Designing a minibinder against a peptidase M24 domain protein

The target is a peptidase M24 domain-containing protein, and the sequence used here may be just one domain of it.

Target sequence: MVHDNLSTEEIERASQLLSAQDKAVALFEEIERDLIRPGITEKALNAEIYQLGLDRYGIKTHWHKRVIRSGPNTLSPFSDNPPDRVIQADDILVVDLGPVFEAWEADFGRTFVLGDDPNKKKLRDALEPIWNTVKAKYRENPDMSGDELYNISCQVAKQEGWDFGADIAGHLVGSFPHERIPRDRISLYIAKGNNDSMGLSGRDGFKRHWILEIHLHDRARGFGGFYEQLLTVD

The starting design is a helical minibinder of 83 residues: SKEFNERYFQQAKDIWDIYNTAKTPKEAKKRLKENKEKYAGSPRLSELYNELLKEIKNAKTWRDLYRGIRKWGVSAYRRVYGQ

Modelled complex:
Amino acid sequence: MVHDNLSTEEIERASQLLSAQDKAVALFEEIERDLIRPGITEKALNAEIYQLGLDRYGIKTHWHKRVIRSGPNTLSPFSDNPPDRVIQADDILVVDLGPVFEAWEADFGRTFVLGDDPNKKKLRDALEPIWNTVKAKYRENPDMSGDELYNISCQVAKQEGWDFGADIAGHLVGSFPHERIPRDRISLYIAKGNNDSMGLSGRDGFKRHWILEIHLHDRARGFGGFYEQLLTVD
Amino acid sequence: SKEFNERYFQQAKDIWDIYNTAKTPKEAKKRLKENKEKYAGSPRLSELYNELLKEIKNAKTWRDLYRGIRKWGVSAYRRVYGQ
Repeated sequence: MVHDNLSTEEIERASQLLSAQDKAVALFEEIERDLIRPGITEKALNAEIYQLGLDRYGIKTHWHKRVIRSGPNTLSPFSDNPPDRVIQADDILVVDLGPVFEAWEADFGRTFVLGDDPNKKKLRDALEPIWNTVKAKYRENPDMSGDELYNISCQVAKQEGWDFGADIAGHLVGSFPHERIPRDRISLYIAKGNNDSMGLSGRDGFKRHWILEIHLHDRARGFGGFYEQLLTVD
Repeated sequence: SKEFNERYFQQAKDIWDIYNTAKTPKEAKKRLKENKEKYAGSPRLSELYNELLKEIKNAKTWRDLYRGIRKWGVSAYRRVYGQ
């Protein structure tokens, strides 16, 4: 175990990340209960989510754009800006938020199904078990590389009958602002080609913390789903 | 304002980009000091940035720099978004 020697600072960092995630969990429960509905556009829902986060949780900024993707837009990569659309009664819907709580980042994503479509429900219901399976594989060898965990993520999704819908399965998380570095810094991602151990400390000696994100696509039927949260804090 | 908050967000991002791309702590400090010129057109951004330079004045290691940037980050966040 390369990083078992915890300090008071490491305990505090882990505690702050978990606290930020707990708030994100509560926020998503309110989003599902009070805001998600057919007839609203993705853009209007985005605005309502922003206002709810501000009013209820004091969220002044998000470290990445808020992503609200419904129906066919659920297949669009993060970097795209697909056309706005009215959320339909039979849609699958992805919400991906990066809220900042007192200069700590959360990164939290969930998938919702508005109607009764059994294929959309099957995809949504597969996300958390796959996420948990990938986490369990990581725990067997937390010093594995980002490349290895990306391959595992793709393999587990394929074994369960899904296409993996992204070129990353996660990234570092920490204090605000979110660390962004040139594209040649693949070491910050759970991605093909990152041959660095995920267990390596930063050059400052602090433990790295990771987000795991599972992307499932049903390309034949034209929709996808997403599930994202802290990997490294229990 | 919204414009100021976006510029502050970019300032904080620039600081972490320098931290992560420099090869040594000494190079990072040099580049952070030089980066001050980027904010010369905004007294408030310059003032916030000078606080960073004070926090890292005696930093010698990557850990010292991280602690200084983190401490600055919390304080600056509260001043910018605490209203």

The site consists mostly of target loops, around K60–T61, V100–W104, S175–R183 and G202–F206, which mix hydrophobic and charged side chains. The binder faces them mainly with helices 1 and 4. All structures and effects on binding described here are computed, with no measurement behind them. Each variant is compared with its parent sequence, the best design up to that point.

1. Y66E replaces a helix 4 tyrosine that rests against target D204 and F206. The result is a predicted gain in binding, and the variant becomes the parent sequence. E66 lies against target R203 and D204, close to the like charges of E179 and D204, so its own contacts hardly explain the gain. A shift in pose may be responsible: binder Y8, F9 and W16 gain contacts with target F176, T61 and the P177 backbone, respectively, although binder Y19 and A22 lose hydrogen bonds.

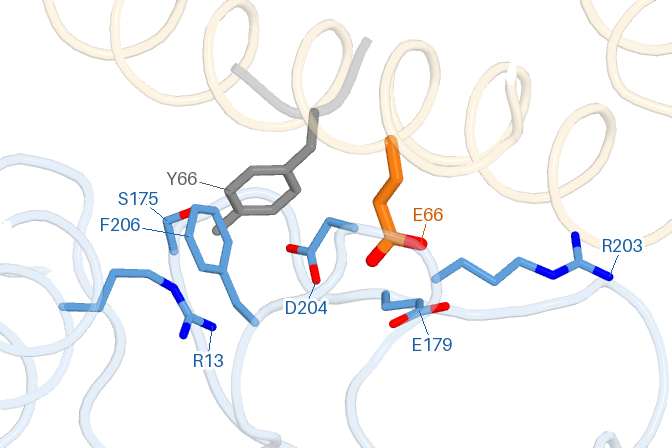
Y66E, with the old side chain gray, the new one orange and target residues, including E179, R203, D204 and F206, blue. The close-ups each come from a single predicted structure, whose polar contacts are dashed; the discussion ignores those that don't recur across predictions.

2. N5E/Y8F/F9K alters helix 1, where N5 has no lasting target contact, Y8 touches target F176, and F9 touches T61 and F176. Binding is predicted to improve, and all three substitutions are carried forward. E5 stays free of the target, F8 keeps F176, and K9 hydrogen-bonds to T61, while binder A12 also reaches F176. A polar partner may suit the threonine, but no substitution can be credited alone.

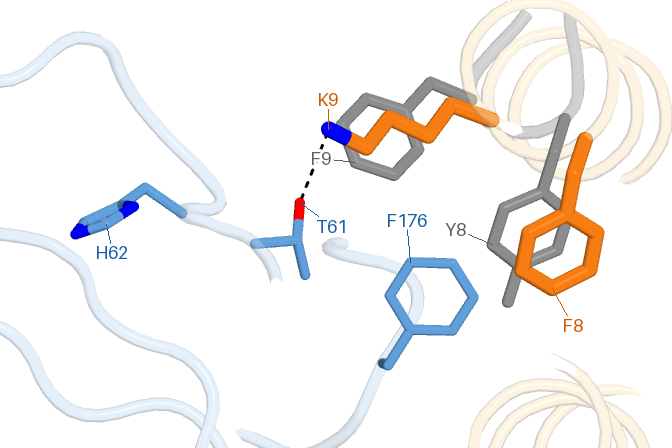
Y8F and F9K beside target T61, H62 and F176.

3. F8V/W16H shrinks two aromatic residues of helix 1. F8 contacts target F176, while W16 lies against P177 and E179 and hydrogen-bonds to the P177 backbone. A large predicted loss follows, and the parent sequence stays. The variant cannot be placed reliably on the target, perhaps because smaller side chains cover too little of this loop.

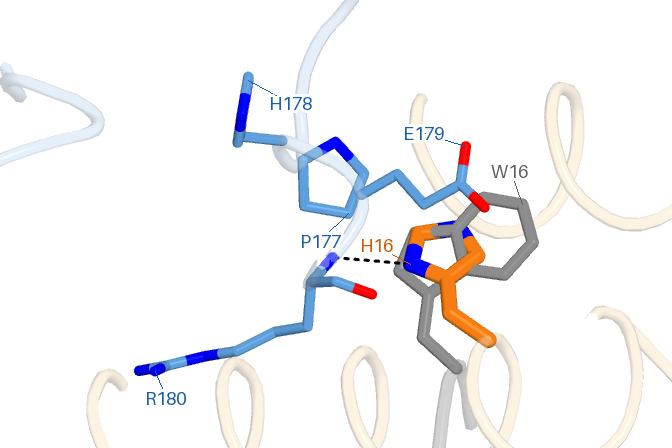
W16H with target P177, H178, E179 and R180.

4. E66Y/R70N restores the tyrosine beside target R203 and D204 and replaces the helix 4 arginine that forms salt bridges with E179 and D204. The pair is predicted to impair binding severely and is dropped. No dependable pose emerges. Removing a positive charge from this acidic patch is a plausible cause, though the reversion may contribute.

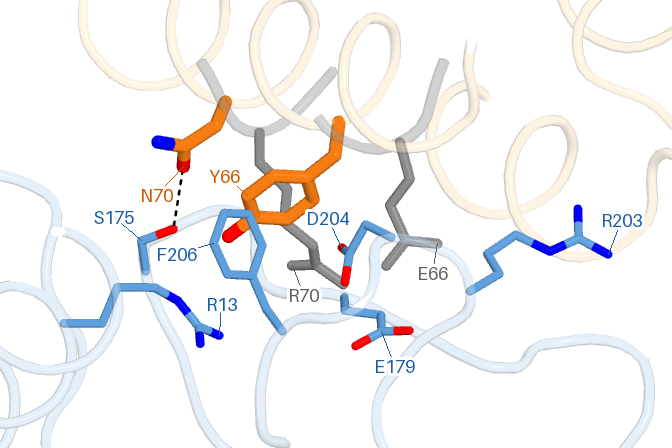
E66Y and R70N near target E179, R203, D204 and F206.

5. F8Y/R63N returns a hydroxyl to the ring touching target F176 and shortens a helix 4 residue that leans on D204. The predicted loss is large, so neither is kept. The binder's position becomes uncertain. Since earlier designs accommodate Y8, suspicion falls on R63N, which removes reach and charge near an aspartate, but it is not tested alone.

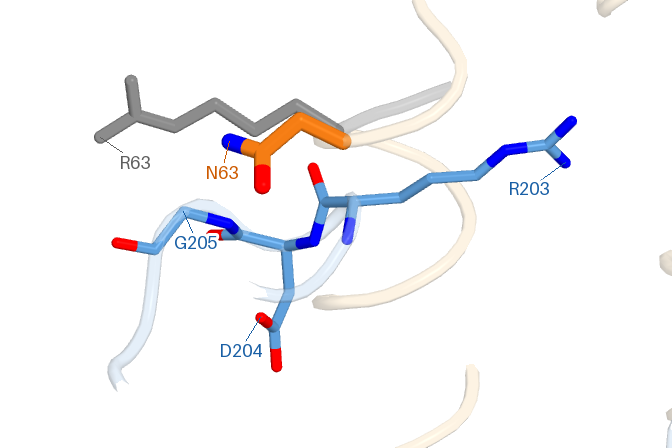
R63N, overlaid on the parent's pose, with target R203, D204 and G205.

6. A12F/E66R enlarges a helix 1 alanine nestled against target F176 and P177 and reverses the charge beside R203 and D204. Predicted binding falls sharply, and the variant is discarded. With no trustworthy complex to inspect, the reasons are tentative: phenylalanine may crowd the loop, or arginine may be repelled by target R203.

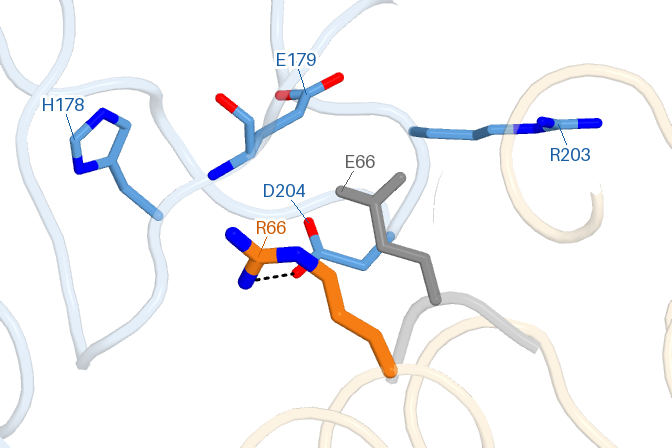
E66R among target H178, E179, R203 and D204.

7. W16K changes only the tryptophan that covers target P177 and E179. It brings a large predicted loss and is not retained. The modelled binder finds no clear placement. Lysine might seem a good partner for E179, but the site probably needs the broad indole ring, which both covers the proline and donates a hydrogen bond to its backbone. That reading also fits the variant containing W16H.

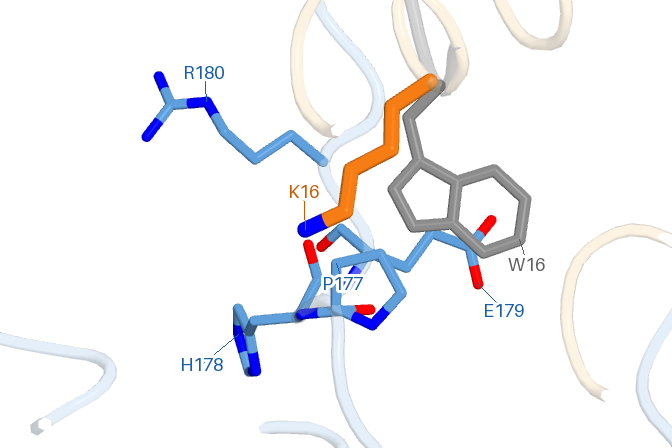
W16K, superimposed on the parent's pose, with target P177 through R180.

8. E66Y/Y77L pairs the reversion beside target R203 and D204 with a change further along helix 4, where Y77 contacts V100, E102, A103 and F176 and hydrogen-bonds to the V100 backbone. This is predicted to impair binding, and the parent sequence stands. Y66 again meets D204 and F206, while L77 retains only A103 and F176. Helix 1 gains polar contacts, but binder R63 and R67 let go of target D204. Either leucine's shorter reach or the rearrangement around position 66 could account for the loss.

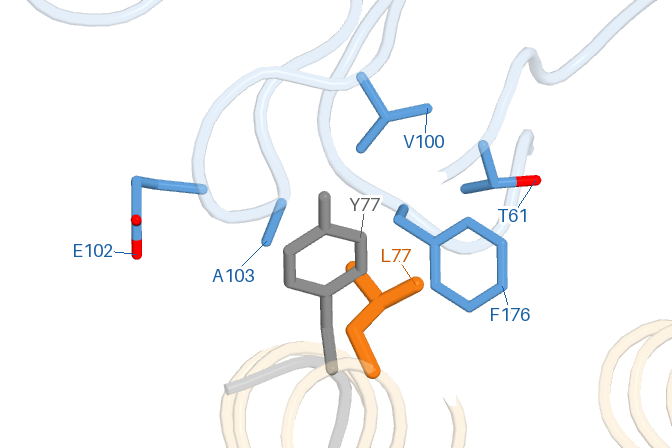
Y77L with target T61, V100, E102, A103 and F176.

9. N35L/R70Q/Y81F changes N35 in helix 2, which has no stable target contact, R70, which pairs with target E179 and D204, and Y81 in helix 4, which sits against K60 and T61 and hydrogen-bonds to K60 through its backbone. The outcome is a large predicted loss, and all three are set aside. The pose is unresolved. As in variant 4, neutralizing R70 is a likely but unisolated cause.

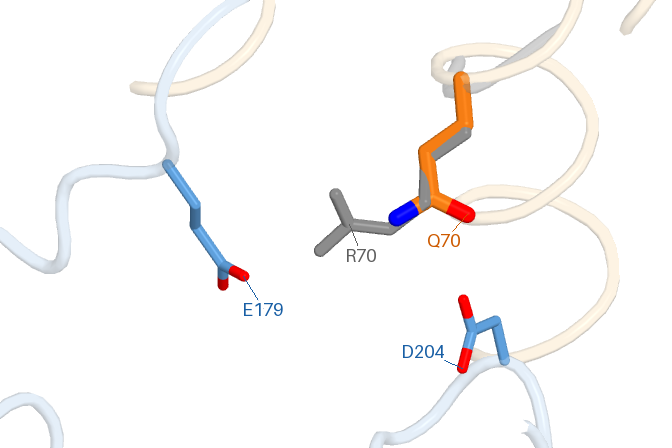
R70Q, placed on the parent's pose, with target E179 and D204.

10. N20G/V74I removes a helix 1 asparagine that touches target I181 and hydrogen-bonds to the R180 backbone, and extends a helix 4 valine that touches A103. A predicted gain makes this the new parent sequence. I74 reaches A103, W104 and S175, whereas G20 only grazes P182. Binder W16 now contacts target R180, and binder D17 forms a salt bridge with it. Fuller hydrophobic packing, extra room for R180, or both may be at work.

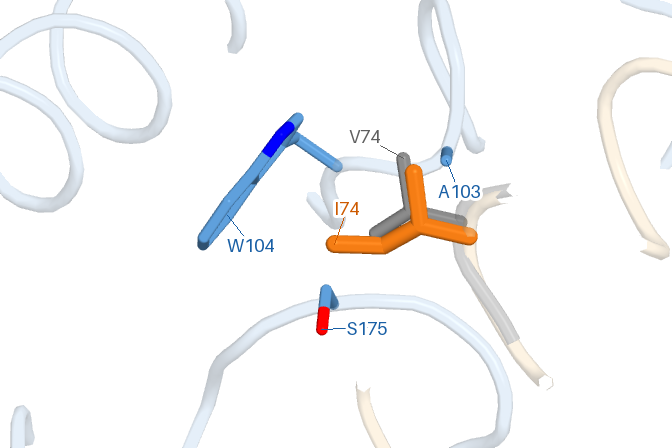
V74I beside target A103, W104 and S175.

11. R63F/R67Y puts aromatic rings in place of two helix 4 arginines. Both contact target D204, and R67 also touches F206 and hydrogen-bonds to the D204 backbone. Binding is predicted to suffer greatly, so the arginines remain. No reliable arrangement is found, which suggests that rings cannot stand in for flexible, positive side chains around this aspartate.

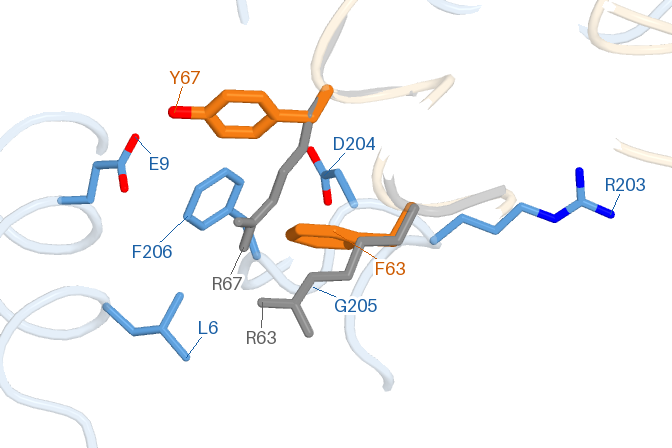
R63F and R67Y, overlaid on the parent's pose, near target L6, E9, D204 and F206.

12. N50D adds a negative charge in helix 3, at a position with no persistent target contact. Predicted binding is essentially unchanged, and the parent sequence keeps N50. D50 does not engage the target either, which probably explains the indifference.

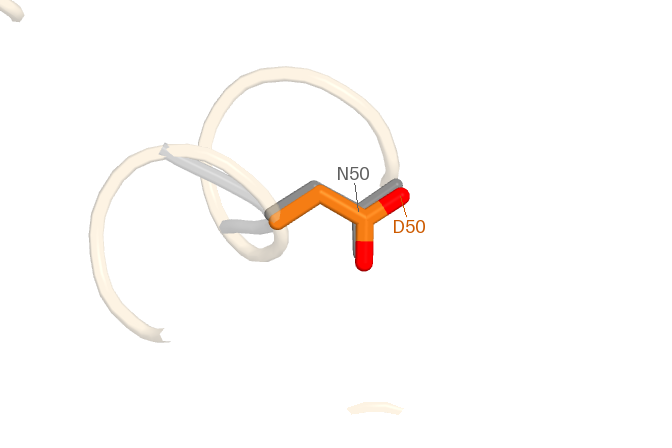
N50D, with no target residue near enough to draw.

13. G73I adds a branched side chain where helix 4 just brushes target F176 and P177. The substitution is rejected after a large predicted loss. The binder no longer has a well-defined pose. Glycine probably leaves room for the target loop, showing how a residue with little contact can matter by being small.

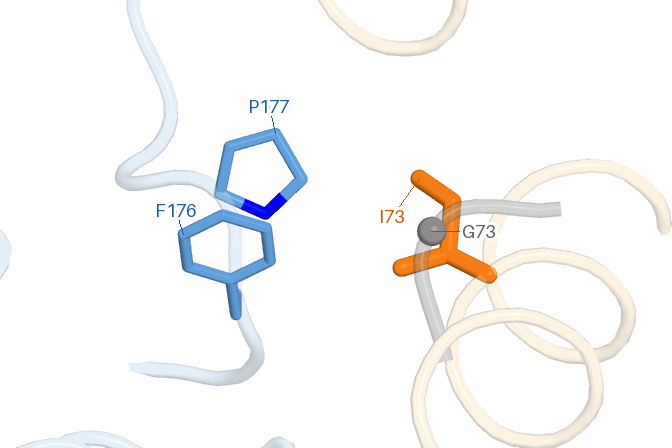
G73I next to target F176 and P177.

14. Y19W exchanges a helix 1 tyrosine that hydrogen-bonds to target R203. It is predicted to impair binding heavily, and Y19 stays. W19 touches R203 without that bond, and binder W62 loses its contact with R203. Binder R70 and Y77 gain contacts with the target's S175 backbone and T61, respectively, but these apparently cannot offset the disturbance around R203.

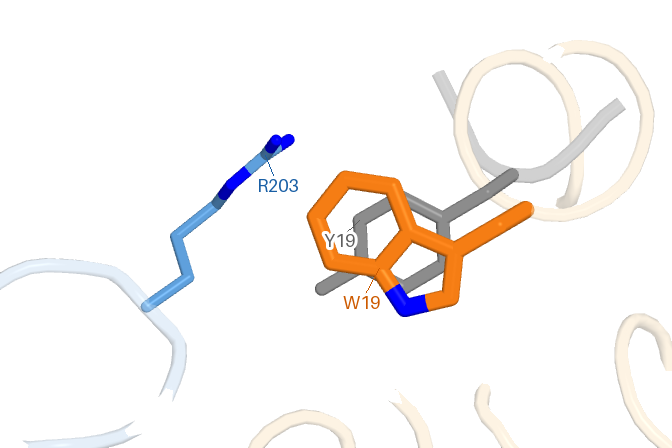
Y19W with target R203.

15. T21M/W62E/G73W alters T21 in helix 1, which touches target P182, W62 in helix 4, which rests on R203, and the glycine beside F176 and P177. Together they give a large predicted loss, and none is adopted. The complex cannot be modelled with confidence. Crowding at position 73 would agree with G73I, though the other substitutions may add harm.

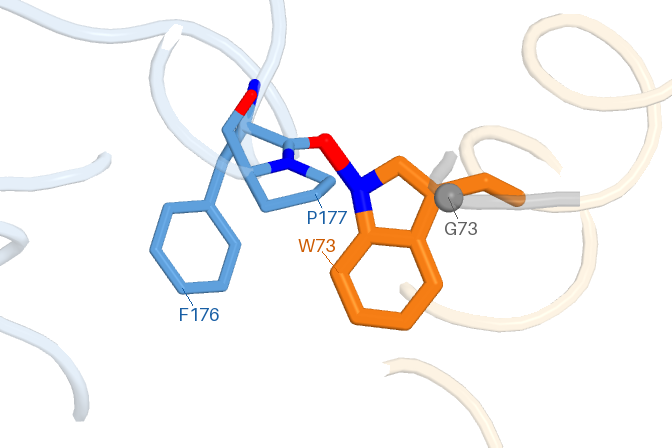
G73W beside target F176 and P177.

16. K9H/R67Y/G73V replaces the lysine bonded to target T61, the arginine against D204 and F206, and the same glycine. Predicted binding drops steeply, leaving the parent sequence in place. No convincing pose remains. Even valine may be too large at position 73, but its effect cannot be separated from those of K9H and R67Y.

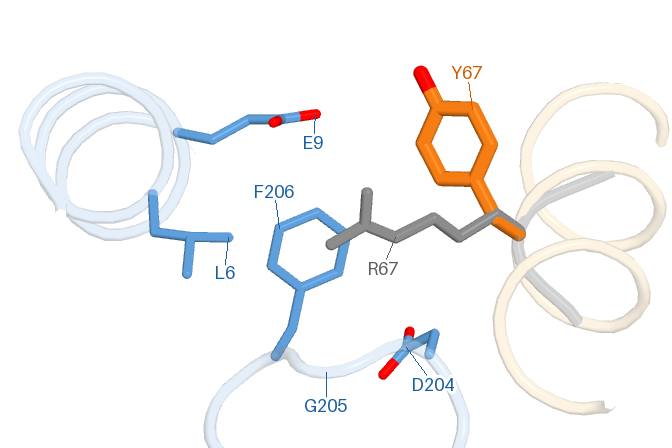
R67Y, superimposed on the parent's pose, with target L6, E9, D204, G205 and F206.

The best design is variant 10, which carries N5E/Y8F/F9K/N20G/Y66E/V74I. Its interface is modelled confidently, with a large predicted gain over the start.

Final sequence: SKEFEERFKQQAKDIWDIYGTAKTPKEAKKRLKENKEKYAGSPRLSELYNELLKEIKNAKTWRDLERGIRKWGISAYRRVYGQ

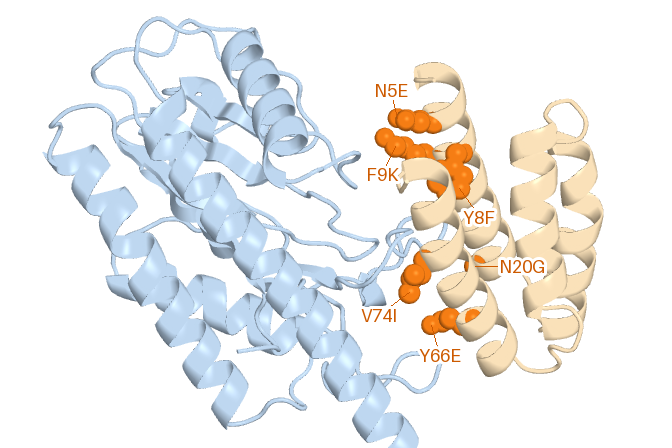
The whole final complex, with the target pale blue, the binder pale orange and side chains that differ from the start as orange spheres.

The predictions favor a binder that fits closely around target F176 and P177, with aromatic side chains at binder positions 8 and 77, tryptophan at 16, glycine at 73 and probably a small residue at 12. Around target E179 and D204 they favor arginines at binder positions 63, 67 and 70, although that evidence comes from combined substitutions. Beside target R203 they favor a hydrogen-bonding tyrosine at 19 and glutamate over tyrosine at 66, despite the nearby acids. Binder K9, G20 and I74 belong to favorable combinations, with their individual worth unresolved. The changes to avoid, by these predictions, are adding bulk at 73, giving up the indole at 16 or the tyrosine at 19, and stripping positive charge from the face of helix 4 that meets target D204.